The target is a type II toxin-antitoxin system PemK/MazF family toxin from Verrucomicrobiota.

Target sequence: MPLARRGEIWLIDLGFAAKTRPAVVLSVGFSDDERAIVSFVPRTTSVRGTRYEVPHIARGFEPGAFDAQGISGLPSAKLIRKLGGVEPAVLAAVEDSVRRWLGLA

Starting nanobody (VHH), numbered sequentially along the chain: EVQLVESGGGLVQPGGSLTLSCAASGSVSGILATAWYRQAPGKKRELVAGISSSGDIGYMDSVKGRFTISRDNAKNSVYLQMNSLRAEDTAVYYCAAFHIGPGNPRWYWGQGTLVTVSS

Computed backbone of the complex, before any changes:
Amino acid sequence: MPLARRGEIWLIDLGFAAKTRPAVVLSVGFSDDERAIVSFVPRTTSVRGTRYEVPHIARGFEPGAFDAQGISGLPSAKLIRKLGGVEPAVLAAVEDSVRRWLGLA
Amino acid sequence: EVQLVESGGGLVQPGGSLTLSCAASGSVSGILATAWYRQAPGKKRELVAGISSSGDIGYMDSVKGRFTISRDNAKNSVYLQMNSLRAEDTAVYYCAAFHIGPGNPRWYWGQGTLVTVSS
């Protein structure tokens, strides 16, 4: 099973209705005695420009944003394939938006 | 603080062309991306095209091949060339910049410029 790393963009199987969506991984790696889960922020092309959306303009993608309000966790087996990675500035902005959404310092 | 001023909206016939301009001032070095959004009456605002600070460009599918976004760094300006306009392109067009300077990342918005495509 491929090990997803922070800042990588993966296509994720969201389950019901065979829906898949790109997302940026935020979680660190897990060991054998930990749960096989990834935490991620989904990418949307239905961008509204909210303070919790981080724009993502990149080759190979329709313009979109990572929506920090949608931060979620799924078994790592739901990761389908790697689509790329984000630039460090984008990752930092996503992290900050999640922090603000969750009310963390 | 970023200020954005749009211009170039107006009335145009179907199949016509229009160029929108967005001039940015203030703390422009912190801008991660500049984008054009549009909002038609009764519809949610949607991202039309964007250009990143590294120069990557993207378009929503319905405008691809018809619209061109460009940037003139000397003028701190971003442009949207709209060709082959259709009635469904009628909307208020907003320039927006996503800024990652000191403090929280946030969007800055222009006032909007109306584009009407009508016979």

Every structure and binding outcome here is a computational prediction, and none was measured in an assay.

## Variant 1: positions 50 and 107

I'd call glycine 50 to phenylalanine (CDR2) plus tryptophan 107 to asparagine (CDR3) a big loser for predicted binding. In the starting design, Trp107 lay against target Gly49 and Pro55, while Gly50 grazed target Ile57. The variant could not be placed reliably on the target. Either crowding at 50 or the missing ring at 107 could be responsible, and the starting design remained the current lead.

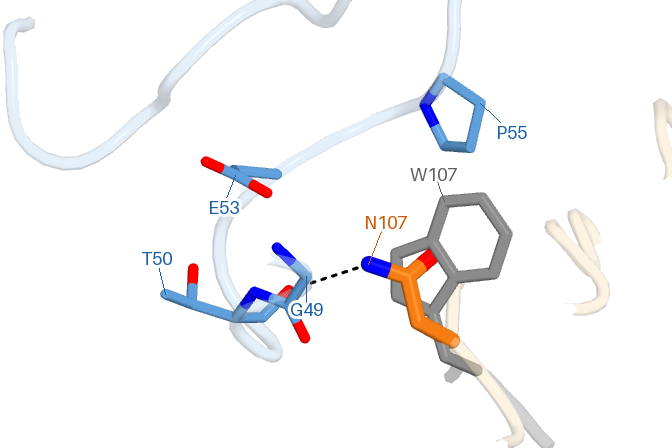
Tryptophan 107 to asparagine near target Gly49 and Pro55, with the old side chain gray, the new one orange and target residues blue. In every panel, a dashed line is a polar contact in that particular model; the discussion ignores those that don't recur across predictions.

## Variant 2: positions 58 and 104

Against the current lead, the variant with glycine 58 to alanine (CDR2) and asparagine 104 to aspartate (CDR3) won on predicted affinity. Asn104 had already rested against target Arg100, and the similarly shaped but negative Asp104 added a salt bridge. Ala58 turned glycine's glancing contact with target Pro63 into real packing. Both plausibly helped, although framework Arg45 lost its hydrogen bond to the backbone of target Arg48. Both mutations were carried forward.

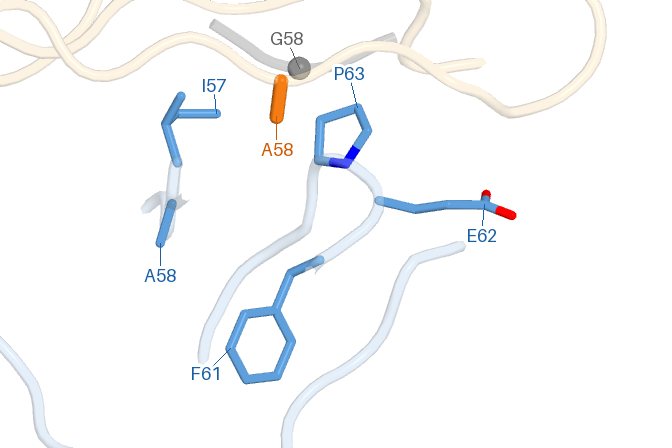
Glycine 58 to alanine beside target Ile57 and Pro63.

## Variant 3: position 106

Engineered into the current lead, arginine 106 to asparagine (CDR3) tightened modelled binding. Arg106 had no stable partner, whereas Asn106 settled against target Arg51, and binder Arg45 recovered its hydrogen bond. My inference is that a small, neutral, polar side chain sits more comfortably beside a target arginine than another positive charge does. Asn106 joined the current lead.

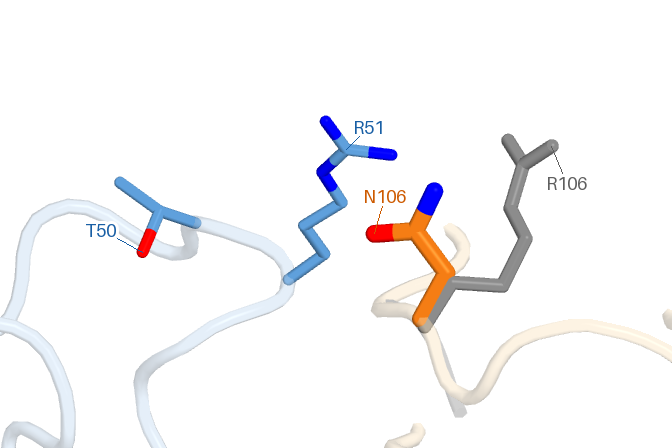
Arginine 106 to asparagine next to target Thr50 and Arg51.

## Variant 4: position 106 again

I'd call asparagine 106 to leucine a heavy loser for computed binding. Leu106 did not keep the contact with target Arg51, and neighbouring binder Pro105 came away from target Arg100. Leucine is uncharged and close to asparagine in size, which suggests that the polar amide, or the loop shape asparagine allows, mattered beyond removing a charge. Asn106 stayed.

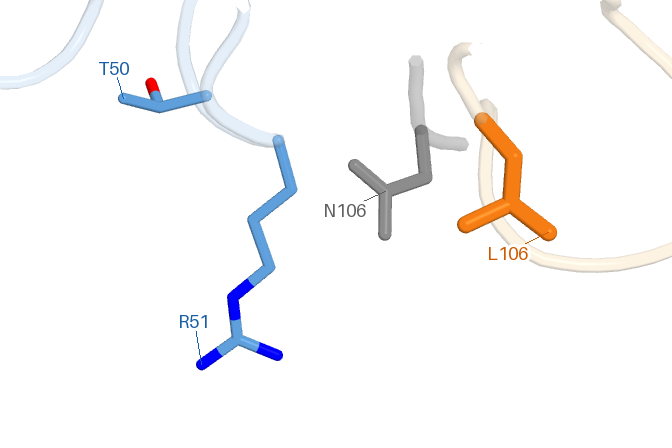
Asparagine 106 to leucine, shown with target Thr50 and Arg51.

## Variant 5: positions 59, 100 and 105

Against the current lead, the combination of tyrosine 59 to methionine (CDR2), isoleucine 100 to lysine and proline 105 to tryptophan (both CDR3) won on predicted affinity. Ile100 had made no lasting contact, but Lys100 formed a salt bridge with Asp96 on a target helix. Where Pro105 had leaned on target Arg100, Trp105 covered target Ala93 and Asp96, hydrogen bonded to Asp96 and made a backbone hydrogen bond to Arg100.

Position 59 only brushed target Glu62 and Pro63 before and after, so I suspect the CDR3 pair, though neither was isolated. Elsewhere, binder Leu32, Phe98 and Trp107 gained contact with target Pro55, Glu53 and Thr50, respectively, while Asn106 eased off target Arg51. All three mutations were kept.

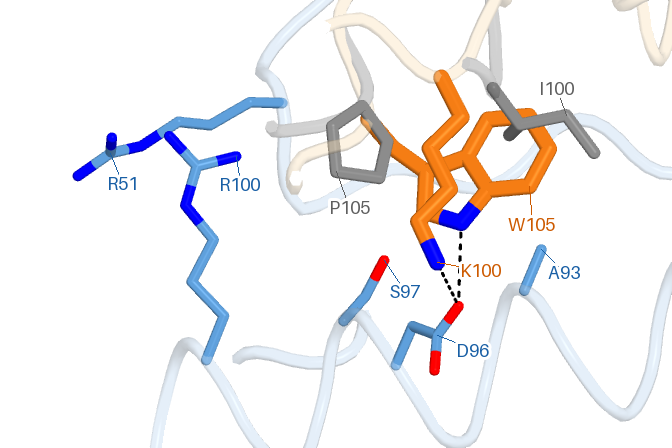
Proline 105 to tryptophan and isoleucine 100 to lysine near target Ala93, Asp96 and Arg100.

## Variant 6: positions 100 and 104

Built into the current lead, lysine 100 to histidine and aspartate 104 to serine greatly loosened predicted binding. His100 touched target Ala92 and Ala93, but offered Asp96 a hydrogen bond in place of the salt bridge. Ser104 let go of target Arg100 altogether. Histidine is mostly neutral and serine is short and uncharged, so the likely cost was the charge pairing along this helix. Neither was retained.

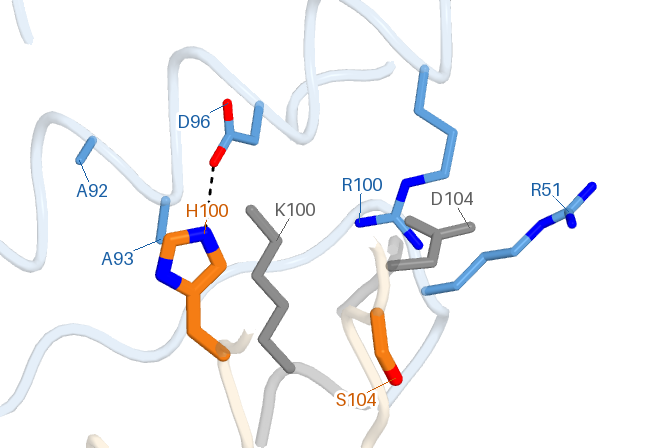
Lysine 100 to histidine and aspartate 104 to serine, with target Ala92, Ala93, Asp96 and Arg100.

## Variant 7: positions 50, 58 and 106

I'd call the set of glycine 50 to alanine, alanine 58 to serine and asparagine 106 to methionine a major loser for modelled binding. Ala58 had nestled against target Ile57 and Pro63, with Gly50 skimming the same pair and Asn106 just reaching target Arg51. No dependable complex emerged, so there were no new contacts to interpret. A hydroxyl on that nonpolar patch is one suspect, and Met106 echoes the earlier hydrophobic leucine. The current lead stood.

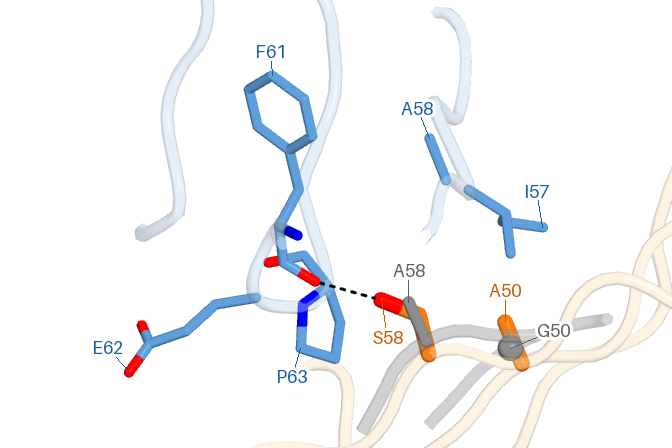
Alanine 58 to serine and glycine 50 to alanine around target Ile57 and Pro63.

## Variant 8: positions 59, 104 and 106

Against the current lead, reverting methionine 59 to tyrosine, aspartate 104 to asparagine and asparagine 106 to arginine lost badly on predicted affinity. Asn104 still touched target Arg100 but could not form the salt bridge, Arg106 found no steady partner, and Tyr59 stayed peripheral. The unchanged binder Lys100 also lost its bridge to target Asp96, hinting that these CDR3 residues position one another. The reversions were dropped.

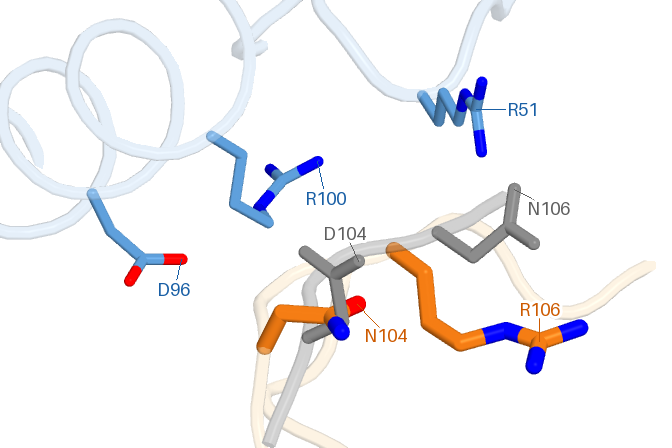
Aspartate 104 to asparagine and asparagine 106 to arginine, with target Arg51, Asp96 and Arg100.

## Variant 9: positions 52 and 98

Introduced into the current lead, serine 52 to leucine (CDR2) and phenylalanine 98 to threonine (CDR3) sharply weakened computed binding. Phe98 had lain across the target strand of Glu53, Val54 and Pro55, whereas Ser52 hardly met target Ile57. The variant gave no trustworthy binding arrangement. A small, branched threonine probably cannot replace the ring's surface, though leucine may have contributed. Both were discarded.

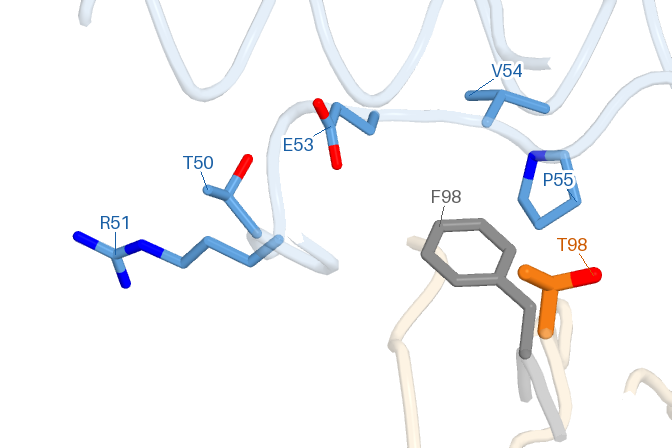
Phenylalanine 98 to threonine beside target Glu53, Val54 and Pro55.

## Variant 10: position 98

I'd call phenylalanine 98 to tyrosine neutral for predicted binding. Tyr98 kept the strand contacts and added hydrogen bonds to target Ser97 and the backbone of target Arg51, while binder Trp107 lost its packing against target Thr50. Burying a hydroxyl means stripping water from it, so the new bonds may only have repaid that cost. The current lead kept Phe98.

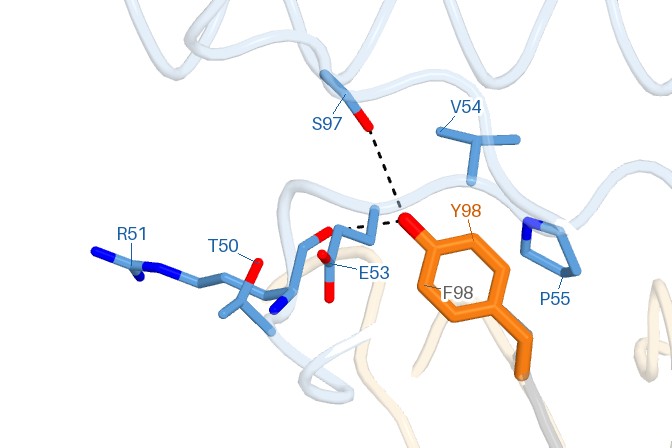
Phenylalanine 98 to tyrosine among target Arg51, Glu53, Val54, Pro55 and Ser97.

## Variant 11: positions 32, 33 and 104

Against the current lead, the variant carrying leucine 32 to arginine, alanine 33 to glycine (both CDR1) and aspartate 104 to glutamate lost heavily on modelled affinity. Leu32 had sat among target Pro55, Ala89 and Val90, with Ala33 also against Pro55. Neither replacement held on to this nonpolar surface. Glu104 touched target Arg100 without a salt bridge, suggesting that length matters there as well as charge. The blame cannot be divided, and none was adopted.

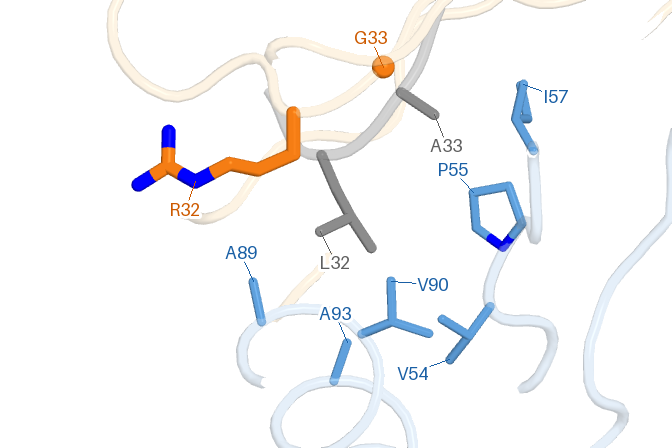
Leucine 32 to arginine and alanine 33 to glycine near target Pro55, Ala89 and Val90.

## Variant 12: position 107

Engineered into the current lead, tryptophan 107 to lysine loosened predicted binding by a wide margin. Trp107 had spread over target Gly49, Thr50 and Pro55 and hydrogen bonded to the backbone of Thr50 and Glu53. Lys107 merely skimmed those residues. Binder Trp105 picked up contacts on the target strand, but Leu32 and Ala33 lost theirs with target Pro55. This single mutation is good evidence that the site prefers a broad ring to a flexible, charged chain. Trp107 stayed.

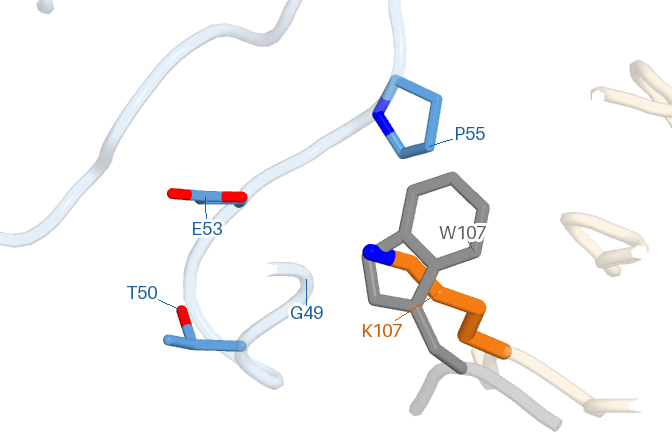
Tryptophan 107 to lysine, with target Gly49, Thr50, Glu53 and Pro55.

## Variant 13: positions 33 and 100

I'd call alanine 33 to glycine with lysine 100 to phenylalanine a big loser for expected binding. Phe100 lay against target Ala92, Ala93 and Asp96 but gave up the salt bridge. Gly33, lacking alanine's methyl, lost target Pro55, and binder Leu32 slipped off target Pro55 and Ala89. Extra packing on the helix apparently could not make up for these losses, and the current lead was unchanged.

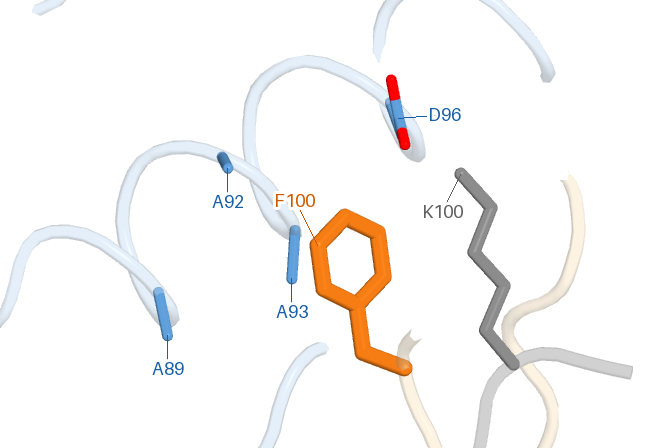
Lysine 100 to phenylalanine beside target Ala92, Ala93 and Asp96.

## Variant 14: positions 52, 106 and 107

Against the current lead, the variant with serine 52 to phenylalanine, asparagine 106 to glutamine and tryptophan 107 to arginine fell far behind on predicted affinity. Its position on the target was too uncertain to read contacts from. Ser52 and Asn106 had made only marginal contact, so I suspect the loss of Trp107, especially after the lysine result. Nothing was carried forward.

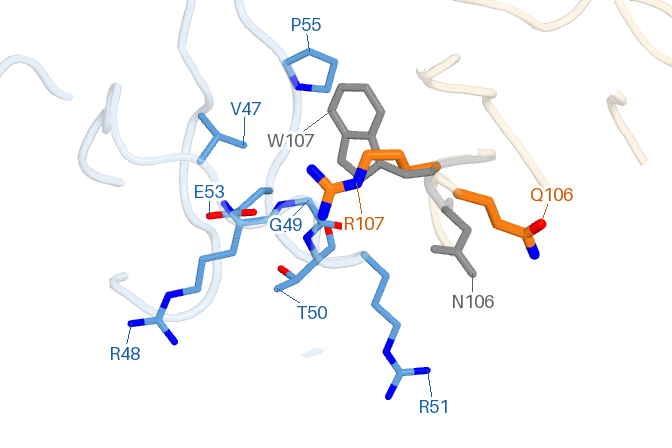
Tryptophan 107 to arginine and asparagine 106 to glutamine, overlaid on the earlier design's pose near target Gly49, Thr50, Arg51 and Pro55.

## Variant 15: position 58

Placed in the current lead, alanine 58 to threonine greatly loosened modelled binding. Thr58 met target Ile57 and Pro63 just as alanine had, so its own contacts don't explain the drop. Elsewhere, binder Leu47 lost target Gly64, Leu32 lost target Pro55, and Asp61 lost its backbone hydrogen bond to target Glu62. The branched side chain may have nudged the binder out of position. Ala58 remained.

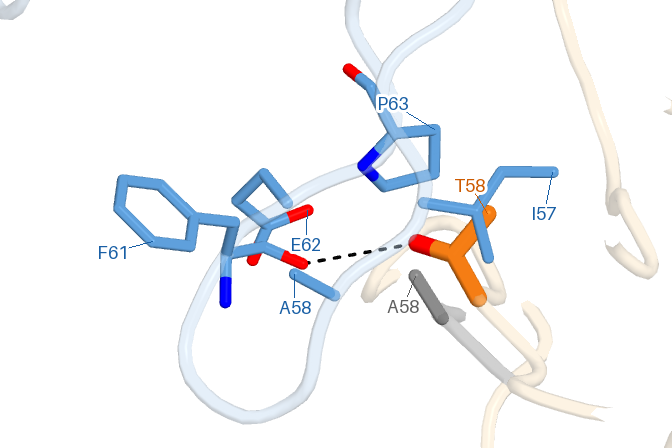
Alanine 58 to threonine near target Ile57, Glu62 and Pro63.

## Variant 16: positions 52, 54 and 57

I'd call the CDR2 trio of serine 52 to methionine, serine 54 to glycine and isoleucine 57 to threonine neutral for computed binding. Met52 made firmer contact with target Ile57 than serine had, Gly54 gave up a hydrogen bond to target Glu87, and binder position 57 stayed on the fringe. Either the gain and loss cancelled or these positions matter little. The current lead was retained.

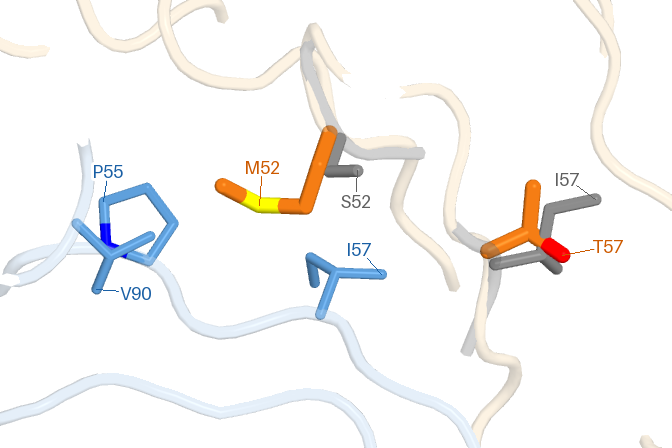
Serine 52 to methionine and isoleucine 57 to threonine, with target Pro55, Ile57 and Val90.

## Variant 17: positions 58, 59 and 104

Against the current lead, reverting alanine 58 to glycine, methionine 59 to tyrosine and aspartate 104 to asparagine lost by a long way on predicted affinity. Gly58 scarcely reached target Ile57 and Pro63, Asn104 forfeited the salt bridge to target Arg100, and position 59 again made only light contact. This undid both mutations from variant 2, supporting their value without separating them. The reversions were not kept.

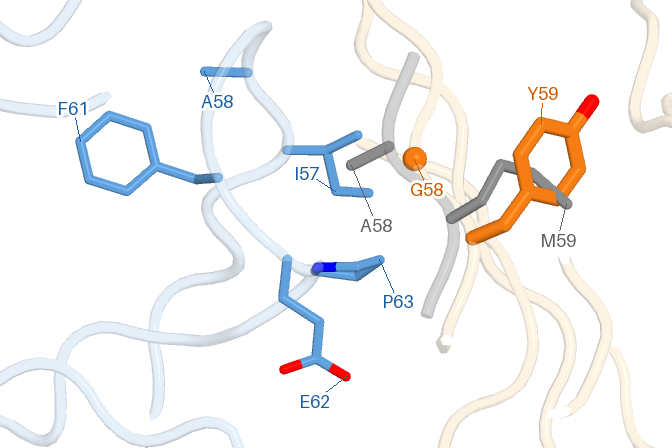
Alanine 58 to glycine and methionine 59 to tyrosine near target Ile57, Glu62 and Pro63.

## What the predictions favor

The best design overall was variant 5, with far better predicted binding than the start. It carried Ala58, Met59, Lys100, Asp104, Trp105 and Asn106.

Final sequence: EVQLVESGGGLVQPGGSLTLSCAASGSVSGILATAWYRQAPGKKRELVAGISSSGDIAMMDSVKGRFTISRDNAKNSVYLQMNSLRAEDTAVYYCAAFHKGPGDWNWYWGQGTLVTVSS

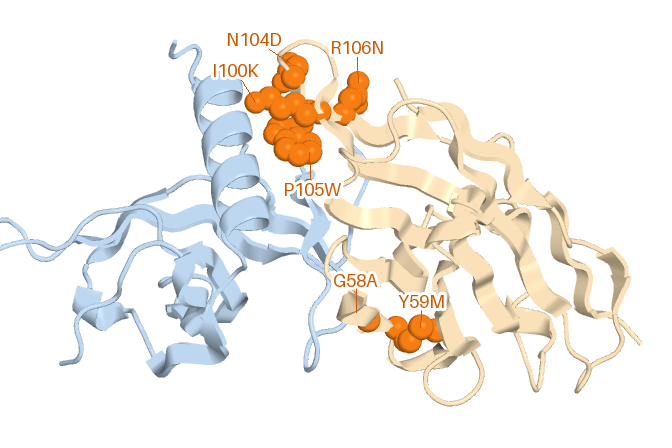
The whole final complex, with the target pale blue, the binder pale orange and side chains that differ from the start as orange spheres.

The predictions favor an aromatic and nonpolar core around target Pro55: tryptophan at binder position 107, phenylalanine or tyrosine at 98, and probably Leu32 and Ala33 alongside. On the target helix, they favor binder Lys100 paired with Asp96 and binder Asp104 paired with Arg100, with Trp105 covering target Ala93 and Asp96, although those mutations were only tested in groups. Alanine appeared the best size at binder position 58, facing target Ile57 and Pro63, and asparagine beat both arginine and leucine at 106. Binder positions 52, 54 and 57 tolerated one joint change.

They argue against replacing the core rings with small or charged side chains, putting a branched residue at 58, or trading the salt bridges for neutral contacts.